Substitutions in an antibody against a carrier protein

The antibody covers a largely helical surface on a carrier domain-containing protein from Flavobacteriaceae, where hydrophobic side chains lie among acidic ones.

Target: MFSFFENKKEKESSSSNEKSSLDIVKELVLRINEDIDTDKIKPEELLENLGLDSIKFMDILLSLEDILGMELEYFIEEIELSEIVRVEDLVNTIDKLKS

Starting antibody variable domains: VH: QVQLQQPGTELVKPGASVKLSCKASGYTFTYFSMHWVKQRPGQGLEWIGHIFPYFGKTNYNEKFKRMATLTVDKSSSTAYMQLSSLTSEDSAVYYCARRGLFSVGGDAYWGQGTSVTVSS VL: EIQMTQTTSSLSASLGDRVTISCRASQDINRLLNWYQQKPDGTVKLLIYYADLLNSGVPSRFSGSGSGTDYSLTISNLEQEDIATYFCQQVKSTPRTFGGGTKLEIK

H: and L: mark the heavy and light chains, each numbered sequentially, and residues without a prefix belong to the target. All structures and binding changes here come from computation, with nothing measured. Each step is compared with the reference, the best design up to that point.

Step 1. True or false: the H:F32S variant and the reference bind the target about equally?

Prediction: False; the variant binds far worse. H:Phe32, in the first heavy-chain loop, rests against Ser54 and Ile55. With serine, the complex cannot be modelled with confidence. A small polar group probably cannot replace the ring's broad surface.

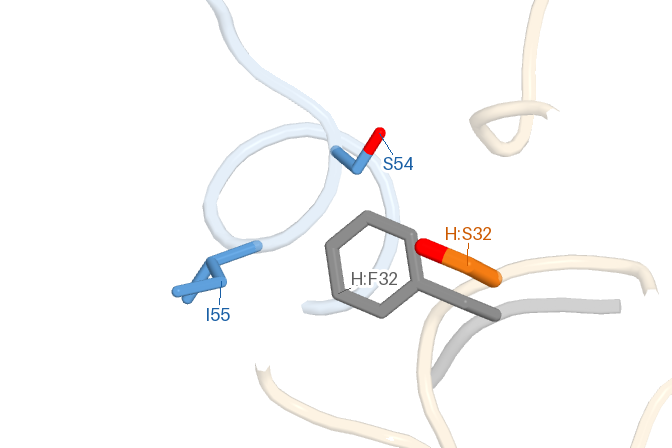
H:F32S near Ser54 and Ile55, with the old side chain gray, the new one orange and target residues blue. Here and below, any dashes link polar atoms that lie close in one sampled model; the text counts only contacts that most of the models share.

Step 2. What does H:Y31F do to affinity for the target?

Prediction: It lowers it sharply. H:Tyr31 lies against Ile55 and Met58 and hydrogen-bonds to Asp59. Phenylalanine keeps the ring without the hydroxyl and yields no reliable pose. In this design, the hydroxyl may be what makes a large ring acceptable beside an acid.

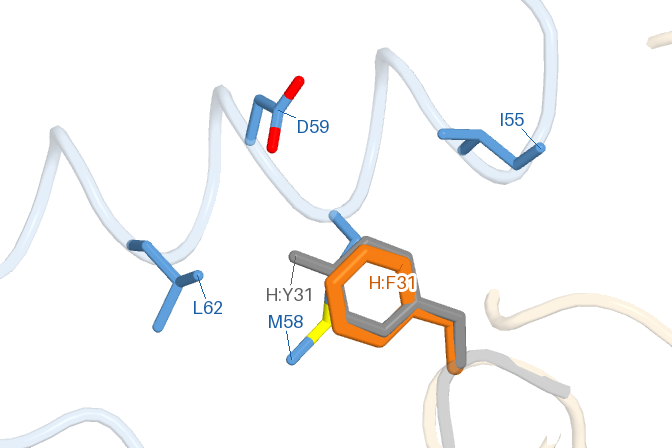
H:Y31F with Ile55, Met58, Asp59 and Leu62.

Step 3. How does L:Y50F alter the interaction with the target?

Prediction: The interaction is greatly diminished. L:Tyr50, in the second light-chain loop, touches Leu46 and Val85 and hydrogen-bonds to Arg86. The variant's placement is uncertain, and losing the polar hydroxyl is a plausible cause.

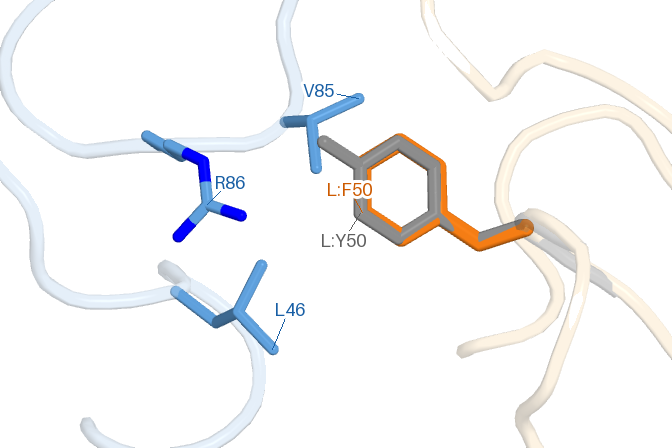
L:Y50F overlaid on the reference pose, with Leu46, Val85 and Arg86.

Step 4. Does a variant with both H:S103N and H:G106S bind more tightly than the reference?

Prediction: Yes, it binds more tightly and becomes the reference. Both positions are in the third heavy-chain loop. H:Asn103 keeps serine's hydrogen bond to the Ser82 backbone, adds contact with Val85 and pairs its own backbone with that of Ile84. H:Ser106 only grazes Glu48, where glycine had no steady contact.

Nearby, H:Leu101 trades Leu81 for Met58 and a backbone hydrogen bond to Ser54, and H:Phe102 reaches Ile84. H:Tyr31 loses its bond to Asp59, and H:Val104 leaves Val85. The loop seems to settle more snugly, though neither substitution can be credited alone.

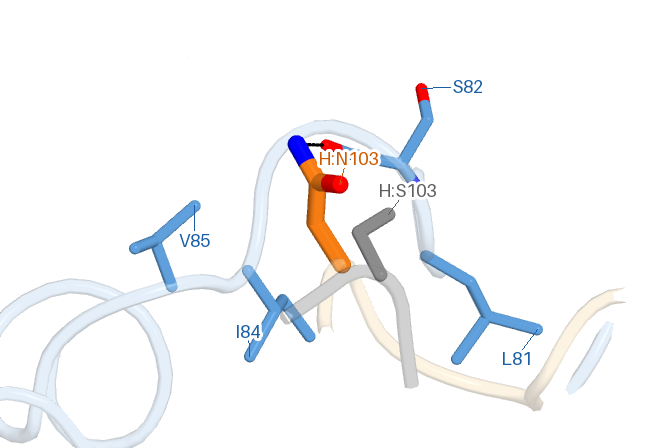
H:S103N with Leu81, Ser82, Ile84 and Val85.

Step 5. True or false: H:L101R leaves binding about the same?

Prediction: False; binding is much weaker. H:Leu101 nestles against Phe57 and Met58, while the arginine variant has no dependable pose. This hydrophobic patch likely offers little to repay burying a charge.

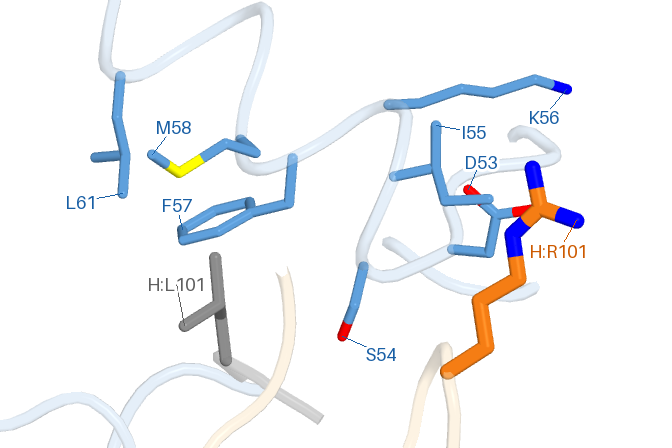
H:L101R overlaid on the reference pose, with Ser54, Phe57, Met58 and Leu61.

Step 6. What effect does H:N103G have on affinity?

Prediction: Affinity falls steeply. H:Asn103 engages Ser82, Ile84 and Val85, and without its side chain no convincing complex emerges. Serine and asparagine can both hydrogen-bond to the Ser82 backbone, whereas glycine has no side chain to offer and may also loosen the loop.

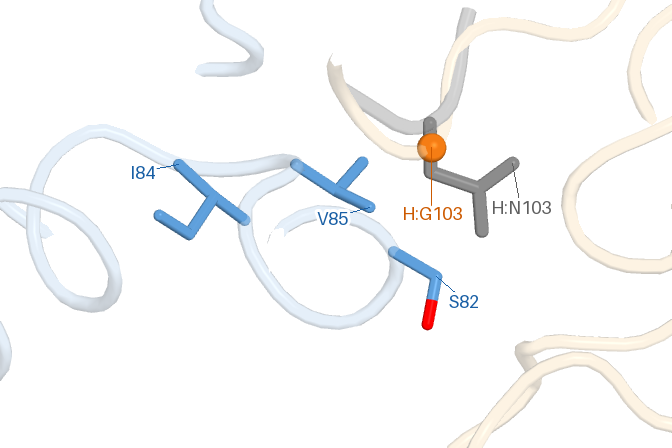
H:N103G with Ser82, Ile84 and Val85.

Step 7. How does L:Y50W change the interaction?

Prediction: It is severely weakened. L:Tyr50 now rests on Val85 alone, yet tryptophan leaves the pose unresolved. That single contact does not explain such sensitivity. Since phenylalanine also fares badly, tyrosine's size and hydroxyl may matter together.

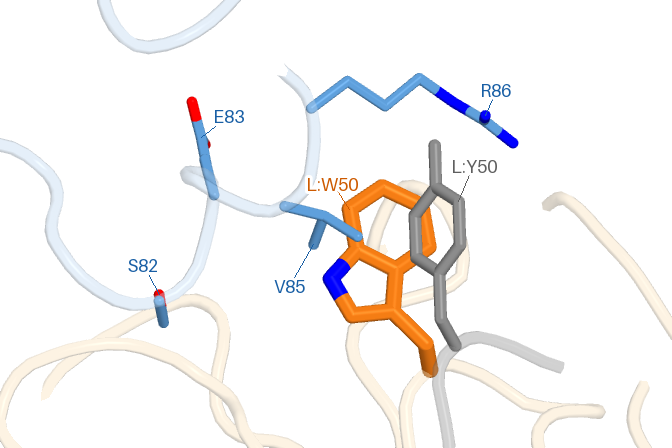
L:Y50W with Ser82, Glu83, Val85 and Arg86.

Step 8. Does the H:G100V variant hold the target more tightly than the reference?

Prediction: No; binding is far weaker. H:Gly100 only brushes Ser54, and the valine variant cannot be placed reliably. There is little contact to lose, so the branched side chain may crowd the site or prevent a backbone bend that glycine allows.

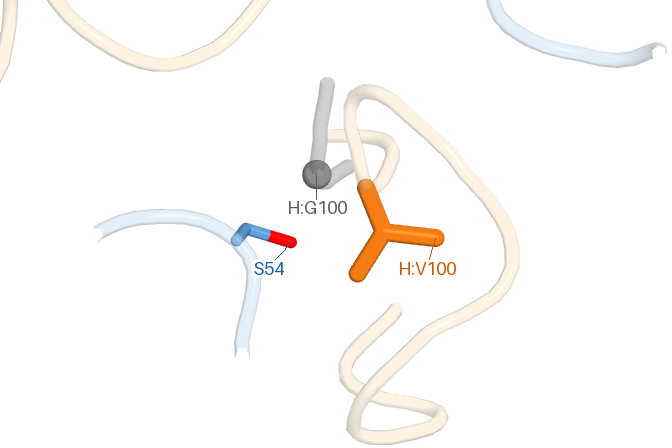
H:G100V beside Ser54.

Step 9. True or false: the H:F102H variant binds about as well as the reference?

Prediction: False; it binds far worse. H:Phe102 sits among Leu47, Leu52, Asp53, Phe57 and Ile84. Histidine gives no trustworthy arrangement, probably because its smaller, polar ring suits this mostly hydrophobic pocket poorly.

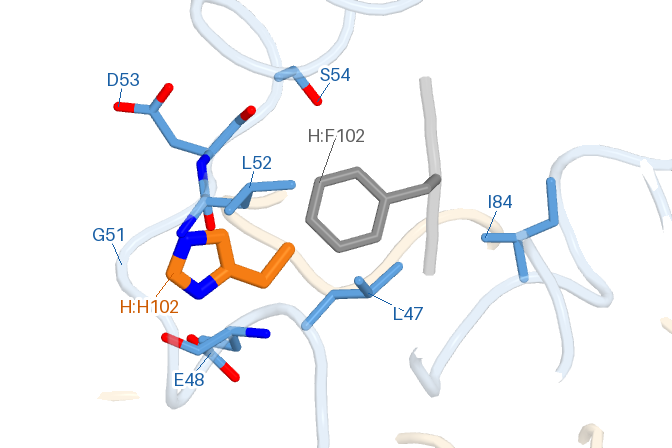
H:F102H overlaid on the reference pose, with Leu47, Leu52, Asp53 and Ile84.

Step 10. What does H:S106R do to affinity?

Prediction: Nothing meaningful; affinity holds steady and the reference stays. Arginine turns serine's glancing contact with Glu48 into a salt bridge. H:Tyr31 regains Asp59, H:Leu101 regains Leu81 and H:Phe102 touches Ser54, but H:Lys57 loses a salt bridge to Glu77. These changes may cancel, and an exposed ion pair often adds little because water competes for both charges.

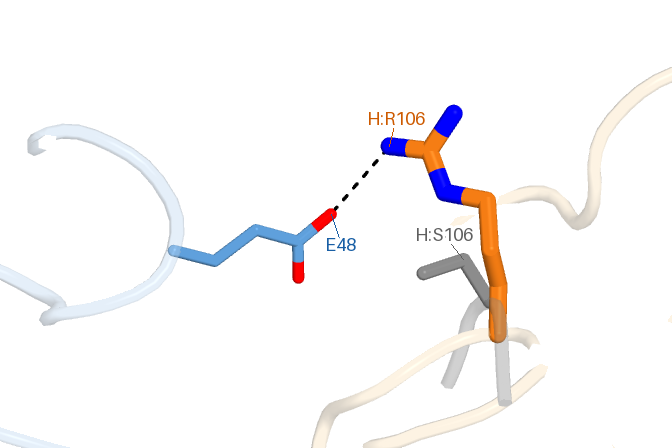
H:S106R beside Glu48.

Step 11. How does H:Y31P affect the interaction?

Prediction: The interaction is enhanced, and this variant becomes the reference. Proline touches Ile55 and Met58 just as tyrosine does, and H:Leu101 gains contact with Ser54. Unlike in step 2, the reference has no bond to Asp59 to forfeit. Proline may preserve the useful packing while stiffening the loop, which phenylalanine would not do.

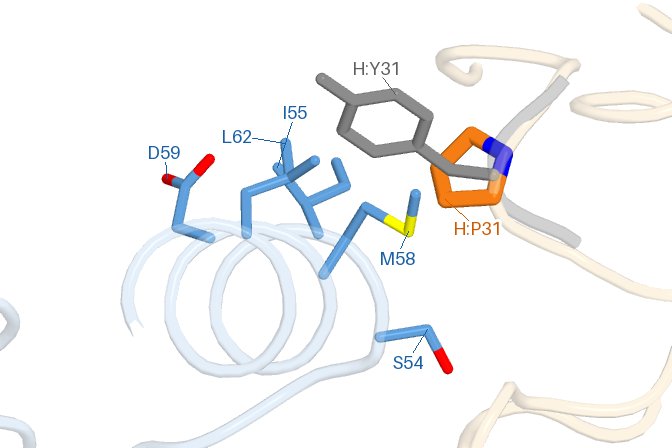
H:Y31P with Ile55, Met58 and Asp59.

Step 12. Does H:V104H give tighter binding than the reference?

Prediction: No; binding is weaker. Histidine keeps valine's contact with Glu48 and adds a hydrogen bond to Ser54. The contacts do not account for the decline, though fitting a larger, polar ring could cost more than the bond returns.

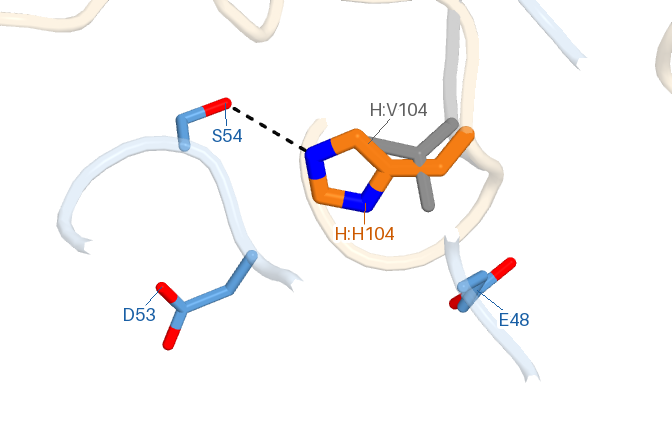
H:V104H with Glu48, Asp53 and Ser54.

Step 13. True or false: the H:F32V variant and the reference bind about equally?

Prediction: False; the variant binds far worse. Valine loses Ile55 and scarcely reaches Ser54. New hydrogen bonds from H:Ser106 to Glu48 and from H:Asp107 to the Ser54 backbone do not compensate, and L:Val91 loses its packing against Ser82. Taken with serine's result, this suggests that the position needs the ring's reach as well as hydrophobicity.

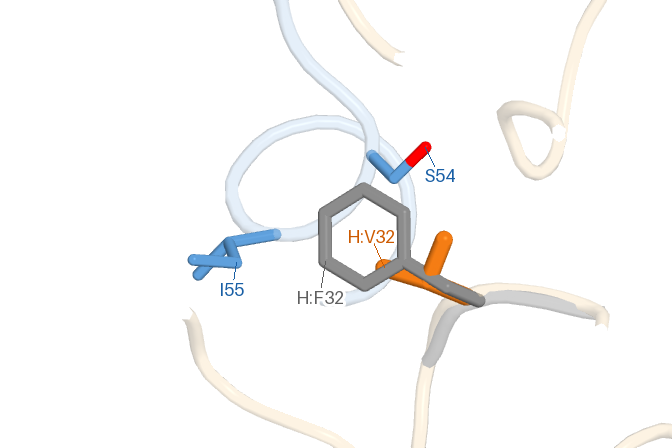
H:F32V with Ser54 and Ile55.

Step 14. What does H:S33Y do to affinity?

Prediction: It raises it, and the variant becomes the reference. H:Ser33 has no lasting target contact, whereas tyrosine extends to Leu81. H:Lys57 also gains contact with Glu73. The ring plausibly fills spare room and covers a hydrophobic side chain that serine cannot reach.

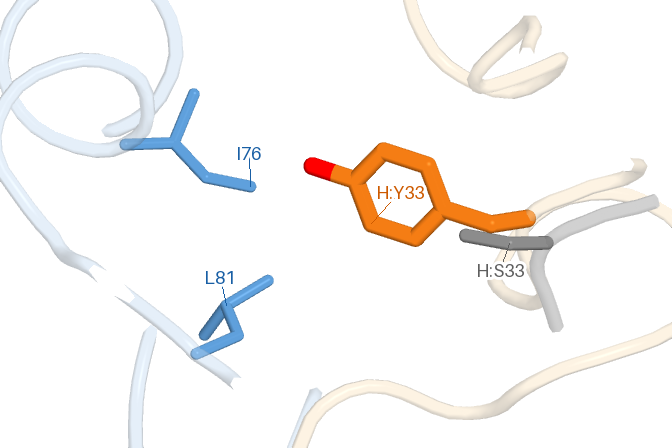
H:S33Y with Ile76 and Leu81.

Step 15. How do H:F32W and L:L32G together alter the interaction?

Prediction: It is greatly diminished. Tryptophan retains Ser54 but loses Ile55, while glycine gives up the contacts of L:Leu32 with Ser82 and Glu83. H:Pro31 picks up Ile55 and H:Phe52 picks up Met58, but H:Asp107 loses its hydrogen bond to Ser54. Either an oversized ring or the missing leucine could be responsible, or both.

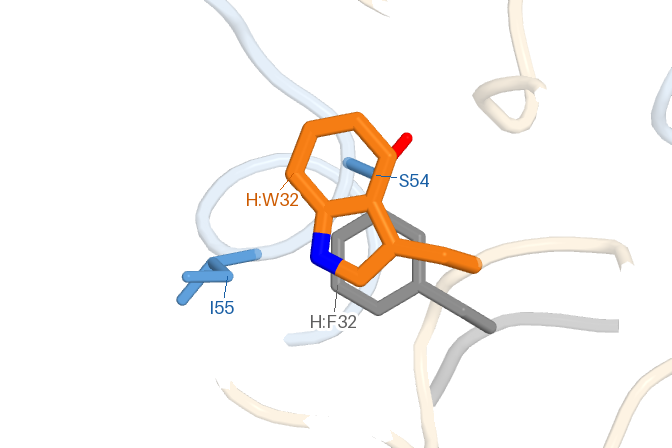
H:F32W with Ser54 and Ile55.

The best design overall comes from step 14. It carries H:Y31P, H:S33Y, H:S103N and H:G106S, has a confidently modelled interface and is predicted to bind far better than the starting antibody.

Final sequences: VH: QVQLQQPGTELVKPGASVKLSCKASGYTFTPFYMHWVKQRPGQGLEWIGHIFPYFGKTNYNEKFKRMATLTVDKSSSTAYMQLSSLTSEDSAVYYCARRGLFNVGSDAYWGQGTSVTVSS VL: EIQMTQTTSSLSASLGDRVTISCRASQDINRLLNWYQQKPDGTVKLLIYYADLLNSGVPSRFSGSGSGTDYSLTISNLEQEDIATYFCQQVKSTPRTFGGGTKLEIK

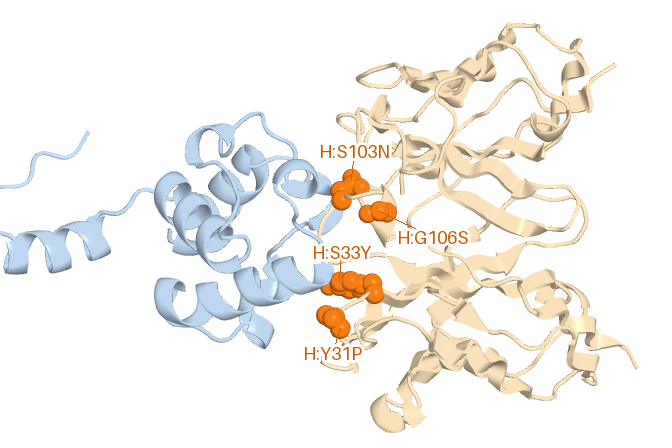
The final complex, with the target pale blue, the binder pale orange and side chains that differ from the start as orange spheres.

What does this target want from a binder? The predictions favor well-fitted nonpolar contacts: H:Phe102 among Leu47, Leu52, Phe57 and Ile84, H:Leu101 against Phe57 and Met58, and H:Phe32 over Ser54 and Ile55. They also favor compact H:Pro31 at Met58 and aromatic H:Tyr33 reaching Leu81. H:Phe52, H:Tyr54 and H:Phe55 extend this coverage to Ile76, Met58 and Leu72, though no step tests them.

Around that core, the predictions favor a hydrogen-bonding side chain such as H:Asn103 facing the Ser82 backbone, along with H:Gly100, H:Val104 and L:Tyr50. Position H:106 accepts serine or arginine. They disfavor charged or polar replacements for H:Leu101 and H:Phe102, shrinking H:Phe32, removing the H:103 side chain, enlarging H:Gly100 and swapping L:Tyr50 for phenylalanine or tryptophan. An extra hydrogen bond or salt bridge does not by itself ensure better predicted binding.